Reading the interface of a minibinder against a DUF2187 protein

The starting design is an 87-residue minibinder that lays its third and fourth helices, and the loop between them, against a DUF2187 domain-containing protein from Lacticaseibacillus. All structures and effects on binding described here are computed, not measured.

Target sequence: MDAITRDAIVACAANGNMEHDFIGQVVKVYENSALVQILEHHADDRMNARELLHQVVISLRQMTVMTPGRPAEEEAAEALESVG

Starting design: QLVSDEALEEFVEEAIGGFSPKQREIFRRMMRKFRGRLREVASDEEAARRMIRRLANILMAFYDSGDDEEEIEEILLEFLERRRKAQ

Backbone model:
């Protein structure tokens, strides 16, 4: 099981904002969810995706890593540098 | 201003009819806190109603994920900021 980190390509389950499963790229990870850039979506979700500006928050439990993102170690280093 | 506080409150109550009492309290509090930002992205009543319903759907879709209230607030604020930048 690959960690869900920034830039990972993920398969995402439908939720209340997207009626069908979709493919996305992780933009930002929260504690139990992630903001995902929508890359591919079902045609019936075209207006939902447009309204969401092609970015949707979804639970980490509802996504599966298809392509690994940035290593967790690299993200920790960046977070430390941005602490002001 | 084109959308009154009373109208915004009405739209909030319309959007949360299916929420639990706790979810309703959280959403109401956040929408009152975000009134200025809502007006920046929604200049008429129909736009405001639609925006509030989308925000409610965002909260409902992930509230049970275990995220705390502060994280929920950050997520909704970031969505509003993205919408502001897109207009």
């Amino acid at each position: 099981m690959d960690a869900i980190t920034r830039d990972a390509i993920v398969a995402c389950a439908a939720n209340g904002n997207m009626e069908h499963d979709f493919i996305g790229q992780v933009v930002k990870v929260y504690e139990n969810s992630a903001l995902v850039q929508i890359l591919e979506h079902h045609a019936d979700d075209r207006m939902n995706a447009r309204e969401l500006l092609h970015q949707v928050v979804i639970s980490l439990r509802q996504m599966t890593v298809m392509t690994p993102g940035r290593p967790a170690e690299e993200e920790a280093a960046e977070a430390l540098e941005s602490v002001g | 201003q084109l959308v009154s506080d009373e109208a915004l409150e009405e739209f909030v109550e319309e959007a949360i009819g299916g929420f639990s009492p706790k979810q309703r309290e959280i959403f109401r509090r956040m929408m009152r806190k975000f009134r200025g930002r809502l007006r920046e992205v929604a200049s008429d009543e129909e736009a405001a109603r639609r925006m509030i319903r989308r925000l409610a759907n965002i909260l409902m879709a992930f509230y049970d994920s275990g995220d705390d209230e502060e994280e929920i607030e950050e997520i909704l604020l970031e969505f509003l900021e993205r919408r502001r930048k897109a207009q």

The binder's third helix reaches the target's Asn17, Asn48, Glu51, Leu52 and Val57. Its loop lies beside the target's Glu31, Asn32 and Ser33, and its fourth helix runs from the target's Lys28 and Tyr30 to Leu53 and Gln55. Each candidate alters the working design, the best so far, and substitutions always refer to the binder.

What does R54N do? The binder's Arg54 hydrogen-bonds to the target's Asn17 and Asn48, forms a salt bridge with Glu51 and rests on Leu52. Predicted affinity falls. Asparagine touches the target's Asn17 and Leu52 but makes none of those bonds, probably because it is short and uncharged.

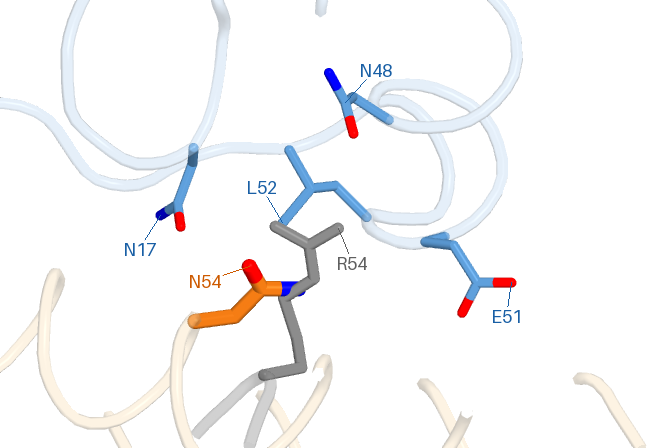
R54N beside the target's Asn17, Asn48, Glu51 and Leu52, with the old side chain gray, the new one orange and target residues blue. Only one of the repeated predictions is pictured each time, with dashes for its possible hydrogen bonds; some don't hold up in repeat predictions, and the text doesn't count them.

How do A61V and F79I fare together? The binder's Ala61 grazes the target's Asn15 and Asn17, while Phe79 lies against the target's Leu52. The candidate comes out far behind in the prediction, with no reliable placement on the target. Losing the aromatic ring may matter, but the two effects cannot be separated.

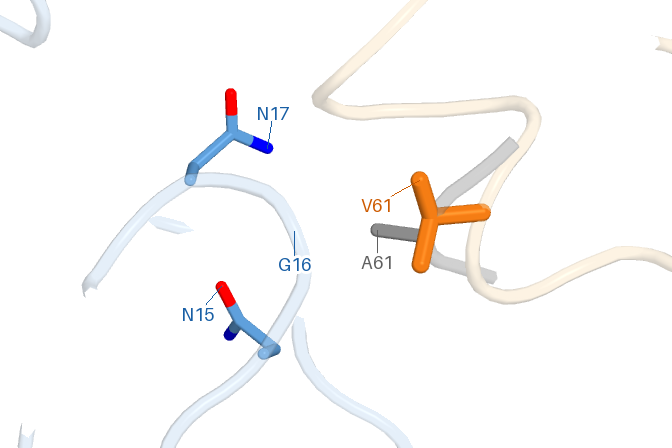
A61V near the target's Asn15, Gly16 and Asn17.

What happens in the loop with D67T? The binder's Asp67 hydrogen-bonds to the target's Ser33 and the backbone of Asn32. The substitution is predicted to weaken binding. Threonine holds no lasting contact, which suggests that its hydroxyl cannot replace a carboxylate as the acceptor here.

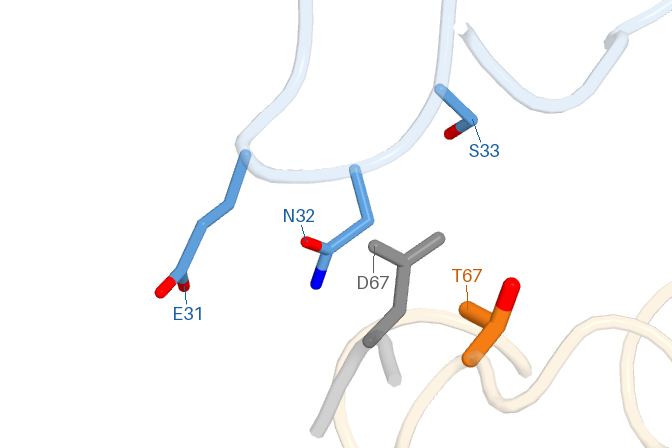
D67T beside the target's Glu31, Asn32 and Ser33.

What about R50L, R54K and G66Q together? The binder's Arg50 leans on the target's Glu51, Arg54 makes its polar network, and Gly66 skims the target's Asn32. Predicted affinity drops. Leu50 and Gln66 find no stable partner, and Lys54 merely touches the target's Glu51. The lost network is a plausible cause, though no substitution is isolated.

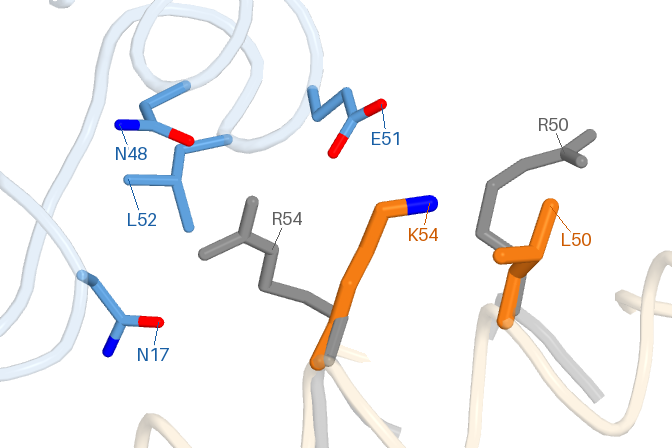
R54K and R50L with the target's Asn17, Asn48, Glu51 and Leu52.

How does R82Q compare? The binder's Arg82 lies against the target's Leu35 and Gln55 and hydrogen-bonds to the latter. Predicted affinity falls sharply, and the binder's position becomes uncertain. Glutamine can also donate hydrogen bonds, so the site may need arginine's reach or charge.

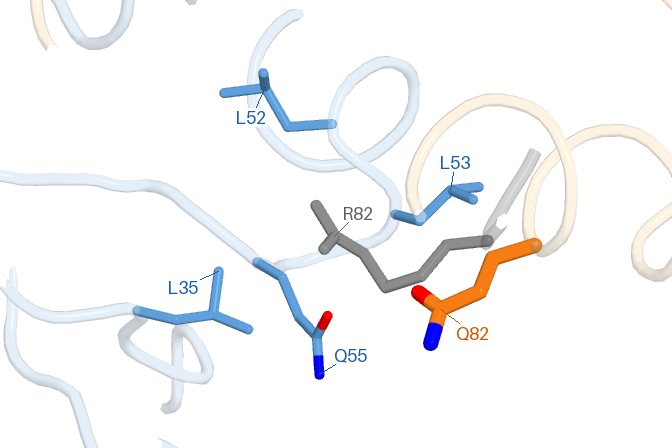
R82Q near the target's Leu35, Leu52, Leu53 and Gln55.

What follows from I75L, where the binder's Ile75 sits against the target's Tyr30 and Val57? Predicted affinity is essentially unchanged. Leucine keeps both contacts, as might be expected of an equally large hydrophobic side chain. The starting design remains the working design.

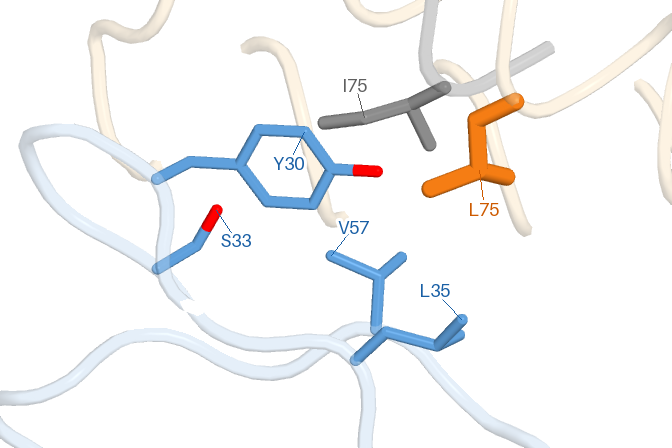
I75L among the target's Tyr30, Ser33, Leu35 and Val57.

What does F79Y do to the binder's Phe79, which rests on the target's Leu52? It is predicted to strengthen binding. Tyrosine keeps that contact and adds a hydrogen bond to the backbone of the target's Glu51. The hydroxyl apparently finds a partner without disturbing the ring, and F79Y joins the working design.

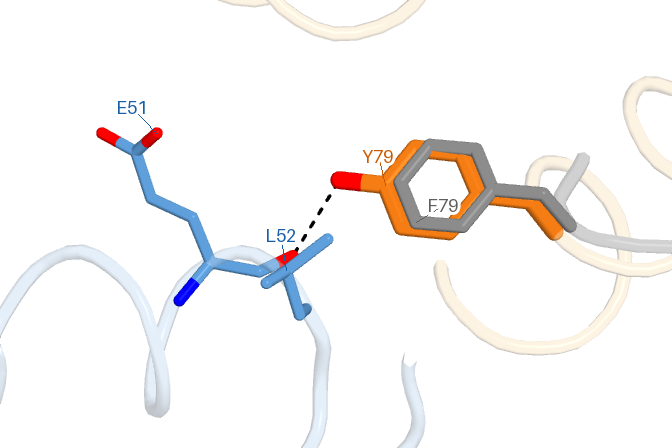
F79Y beside the target's Glu51 and Leu52.

Where does R82V leave the design? The binder's Arg82 still meets the target's Leu35 and Gln55. This candidate comes out far behind in the prediction. Valine touches only the target's Leu53, and the binder's Arg54 loses a hydrogen bond to the target's Asn17. As with glutamine, a shorter, neutral side chain seems unable to do arginine's job.

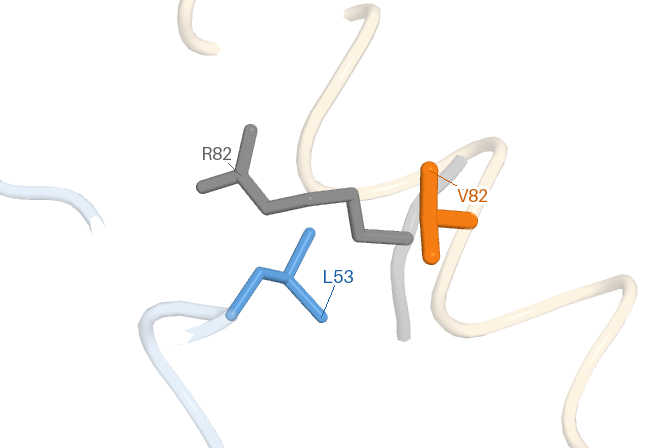
R82V with the target's Leu53, the old binder being laid onto the new pose.

What does R54K do alone? The binder's Arg54 bonds to the target's Asn17, Asn48 and Glu51 and touches Leu52. Predicted affinity falls steeply. Lysine keeps the hydrogen bond to the target's Asn48 and touches Glu51, but loses the salt bridge and the other contacts. In this setting, its amine apparently cannot span the partners that arginine's broad tip reaches.

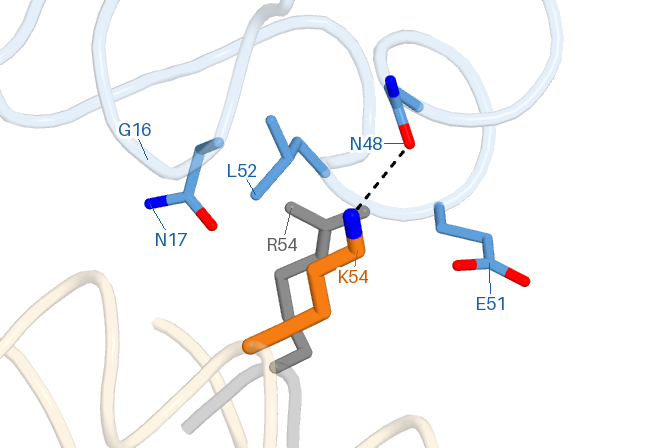
R54K with the target's Gly16, Asn17, Asn48, Glu51 and Leu52.

How do R50F and A86M perform? The binder's Arg50 now only brushes the target's Glu51, and Ala86 touches the target's Leu53. The pair is predicted to weaken binding. Both new side chains lie against those same partners, so the contacts do not explain the decline, although removing a positive charge near a glutamate could contribute.

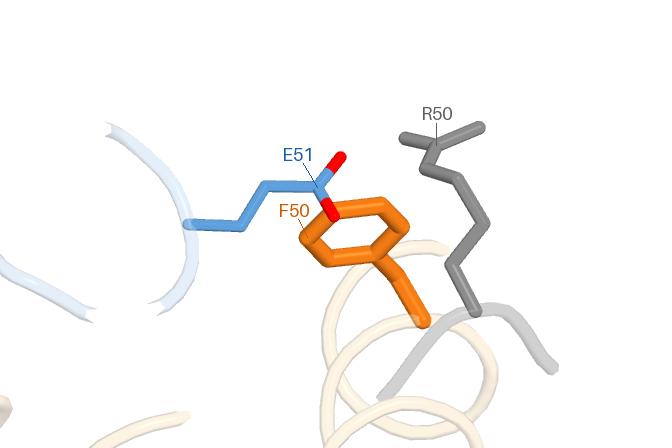
R50F beside the target's Glu51.

What results from S65D, Y79L and R83A? The binder's Ser65 lightly touches the target's Asn32 and Ser59, Tyr79 engages the target's Glu51 and Leu52, and Arg83 rests on the target's Leu53. Predicted affinity drops a long way. Asp65 and Ala83 have no persistent contacts, and Leu79 just grazes the target's Leu35. The binder shifts, and its Arg54 loses much of its polar network, perhaps because several supports vanish at once.

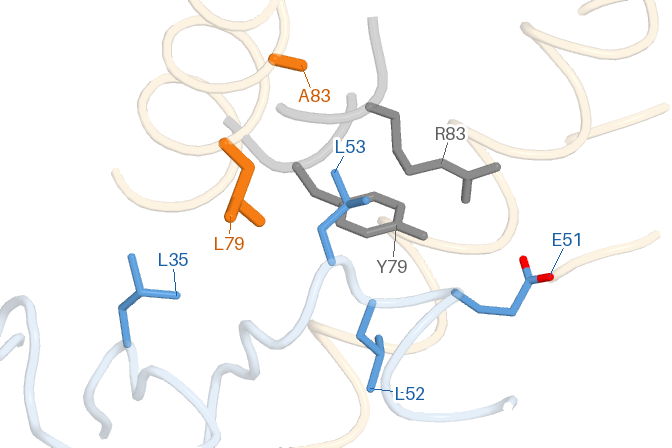
Y79L and R83A near the target's Leu35, Glu51, Leu52 and Leu53.

And A61H, I75A and R82S? The binder's Ala61 skims the target's Asn15 and Asn17, Ile75 meets the target's Tyr30 and Val57, and Arg82 meets the target's Leu35 and Gln55. In the prediction this candidate falls far behind, without a trustworthy bound arrangement. Losing Arg82 could be enough, given the earlier results, so little is learned about the other substitutions.

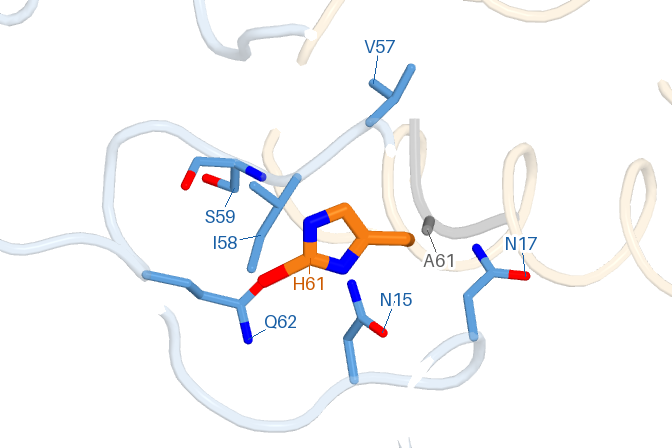
A61H near the target's Asn15, Asn17, Val57, Ile58, Ser59 and Gln62.

What is the effect of E71L? The binder's Glu71 sits close to the target's Glu31, which is also negative. Predicted affinity rises. Leucine makes only glancing contact with the target's Tyr30, and the binder's Glu78 even loses its bonds to the target's Lys28 and Tyr30. Relief of charge repulsion is therefore the likeliest explanation. E71L is carried forward.

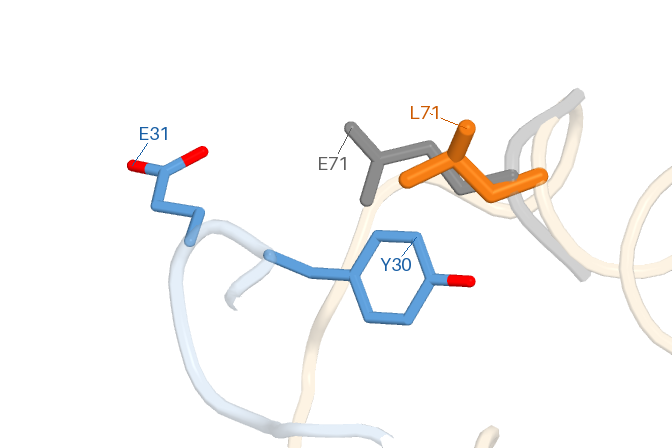
E71L beside the target's Tyr30 and Glu31.

How does D68P fare, given that the binder's Asp68 has no consistent target contact at this stage? It is predicted to weaken binding greatly. Proline touches the target's Glu31, but the neighboring binder residue, Asp67, trades a hydrogen bond with the target's Asn32 for one with the backbone of Glu31. Proline's rigid ring and missing backbone NH may distort the loop.

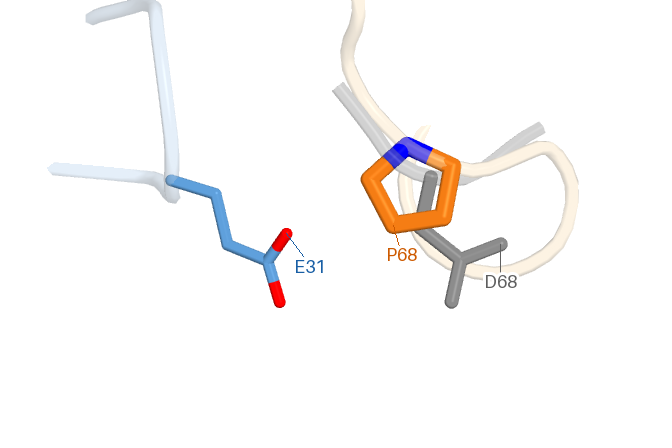
D68P beside the target's Glu31.

What do R50F and S65A do together? The binder's Arg50 grazes the target's Glu51, and Ser65 lies against the target's Asn32 and Ser59. Predicted affinity falls markedly. Phenylalanine and alanine keep much the same contacts, leaving the loss unexplained. Both candidates with R50F have trailed, but neither tests it alone.

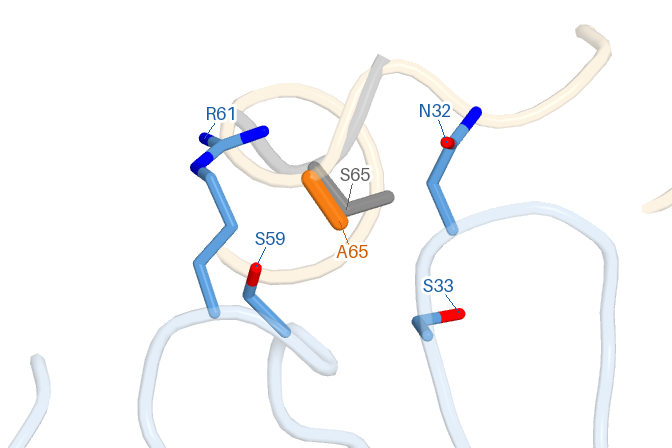
S65A near the target's Asn32, Ser33, Ser59 and Arg61.

What happens when R54K is paired with F62M? The binder's Arg54 holds its network around the target's Asn17, Asn48 and Glu51, and Phe62 rests on the target's Val57. The pair comes out ahead in the prediction, and both enter the working design. Methionine keeps the Val57 contact. This time Lys54 forms the salt bridge with the target's Glu51, hydrogen-bonds to Asn48 and, through its own backbone, to Asn17, and touches Leu52. Flexible methionine may let the helix settle where lysine can reach, but F62M is not tested alone, and E71L has also arrived since lysine was last tried.

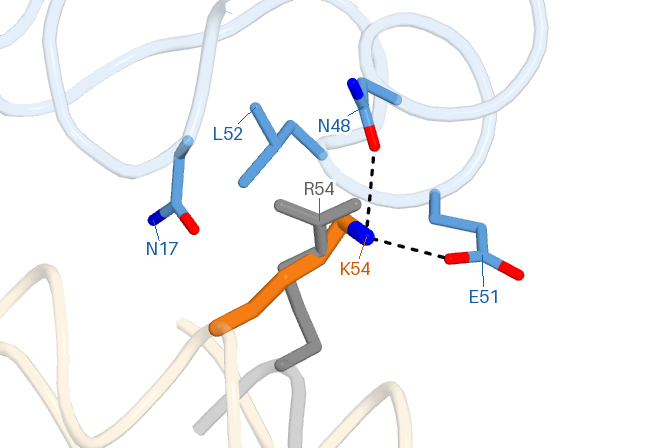
R54K among the target's Asn17, Asn48, Glu51 and Leu52.

How do L71E and R83L compare? The binder's Leu71 lies against the target's Tyr30, while Arg83 touches the target's Leu53 and hydrogen-bonds to the backbone of Glu51. Predicted affinity declines. Glu71 gains a hydrogen bond to the backbone of the target's Glu31 but brings like charges together again, and Leu83 keeps only the contact with the target's Leu53. The repulsion or the lost bond could be responsible.

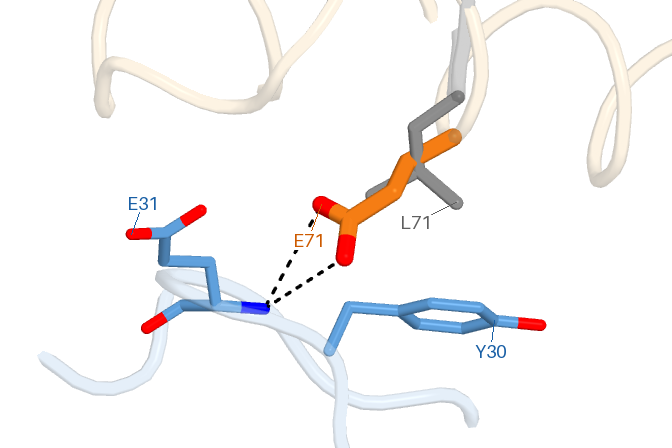
L71E beside the target's Tyr30 and Glu31.

What does I75M do, with the binder's Ile75 now touching the target's Tyr30? A large weakening of binding is predicted. Methionine touches the same residue, so the contacts offer no explanation. Since leucine was tolerated earlier, a longer, unbranched chain may simply fit this spot poorly.

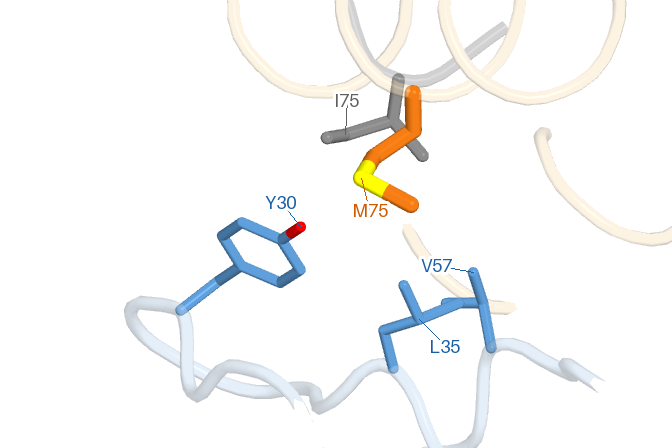
I75M near the target's Tyr30, Leu35 and Val57.

What comes of I58T, A61T and I75V? The binder's Ile58 rests on the target's Val57, Ala61 skims the same residue, and Ile75 meets the target's Tyr30. Predicted affinity rises, and all three are kept. Thr58 retains its contact and adds a hydrogen bond to the target's Asn17, Thr61 reaches the target's Ile58, and Val75 stays on the target's Tyr30. The binder's Glu78 also regains its salt bridge with the target's Lys28. Threonine seems suited to a border between polar and hydrophobic surface, though no single substitution can take the credit.

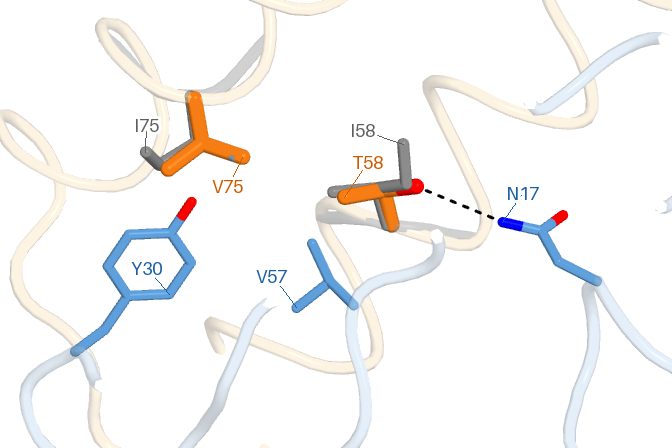
I58T and I75V with the target's Asn17, Tyr30 and Val57.

That candidate is the best overall. It carries R54K, I58T, A61T, F62M, E71L, I75V and F79Y, and comes out far ahead of the starting design in the prediction, with a confidently modelled interface.

Final design: QLVSDEALEEFVEEAIGGFSPKQREIFRRMMRKFRGRLREVASDEEAARRMIRKLANTLMTMYDSGDDEELIEEVLLEYLERRRKAQ

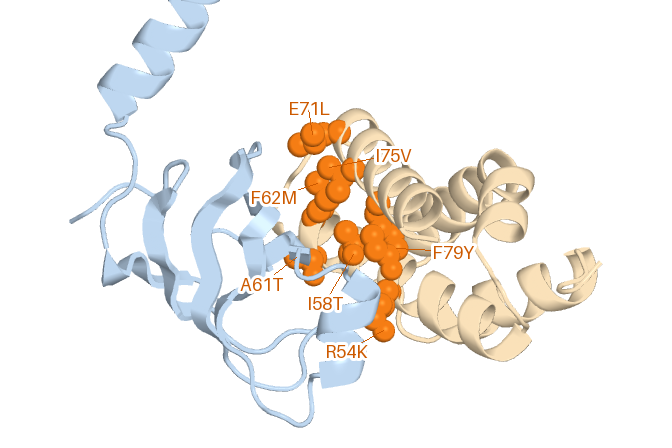
The whole final complex, with the target pale blue, the binder pale orange and side chains that differ from the start as orange spheres.

For this target, the predictions favor a long, positive side chain at binder position 54 that engages the target's Asn17, Asn48 and Glu51. Arginine does so throughout its time in the working design, whereas lysine does so only alongside Met62. They also favor Arg82 reaching the target's Gln55, Asp67 bonding to the target's Asn32 and Ser33, and Tyr79 covering the target's Leu52 while bonding to the backbone of Glu51.

Facing the target's Tyr30, the preference is for branched hydrophobic residues, with leucine at binder position 71 and isoleucine, leucine or valine at 75. Support for threonine at 58 and 61, and for keeping Arg50, Ser65 and Arg83, comes only from combined substitutions. The predictions disfavor shorter neutral residues at 54 or 82, loss of the ring at 79 (tested only in combinations), proline at 68, methionine at 75, and a negative charge at 71 beside the target's Glu31.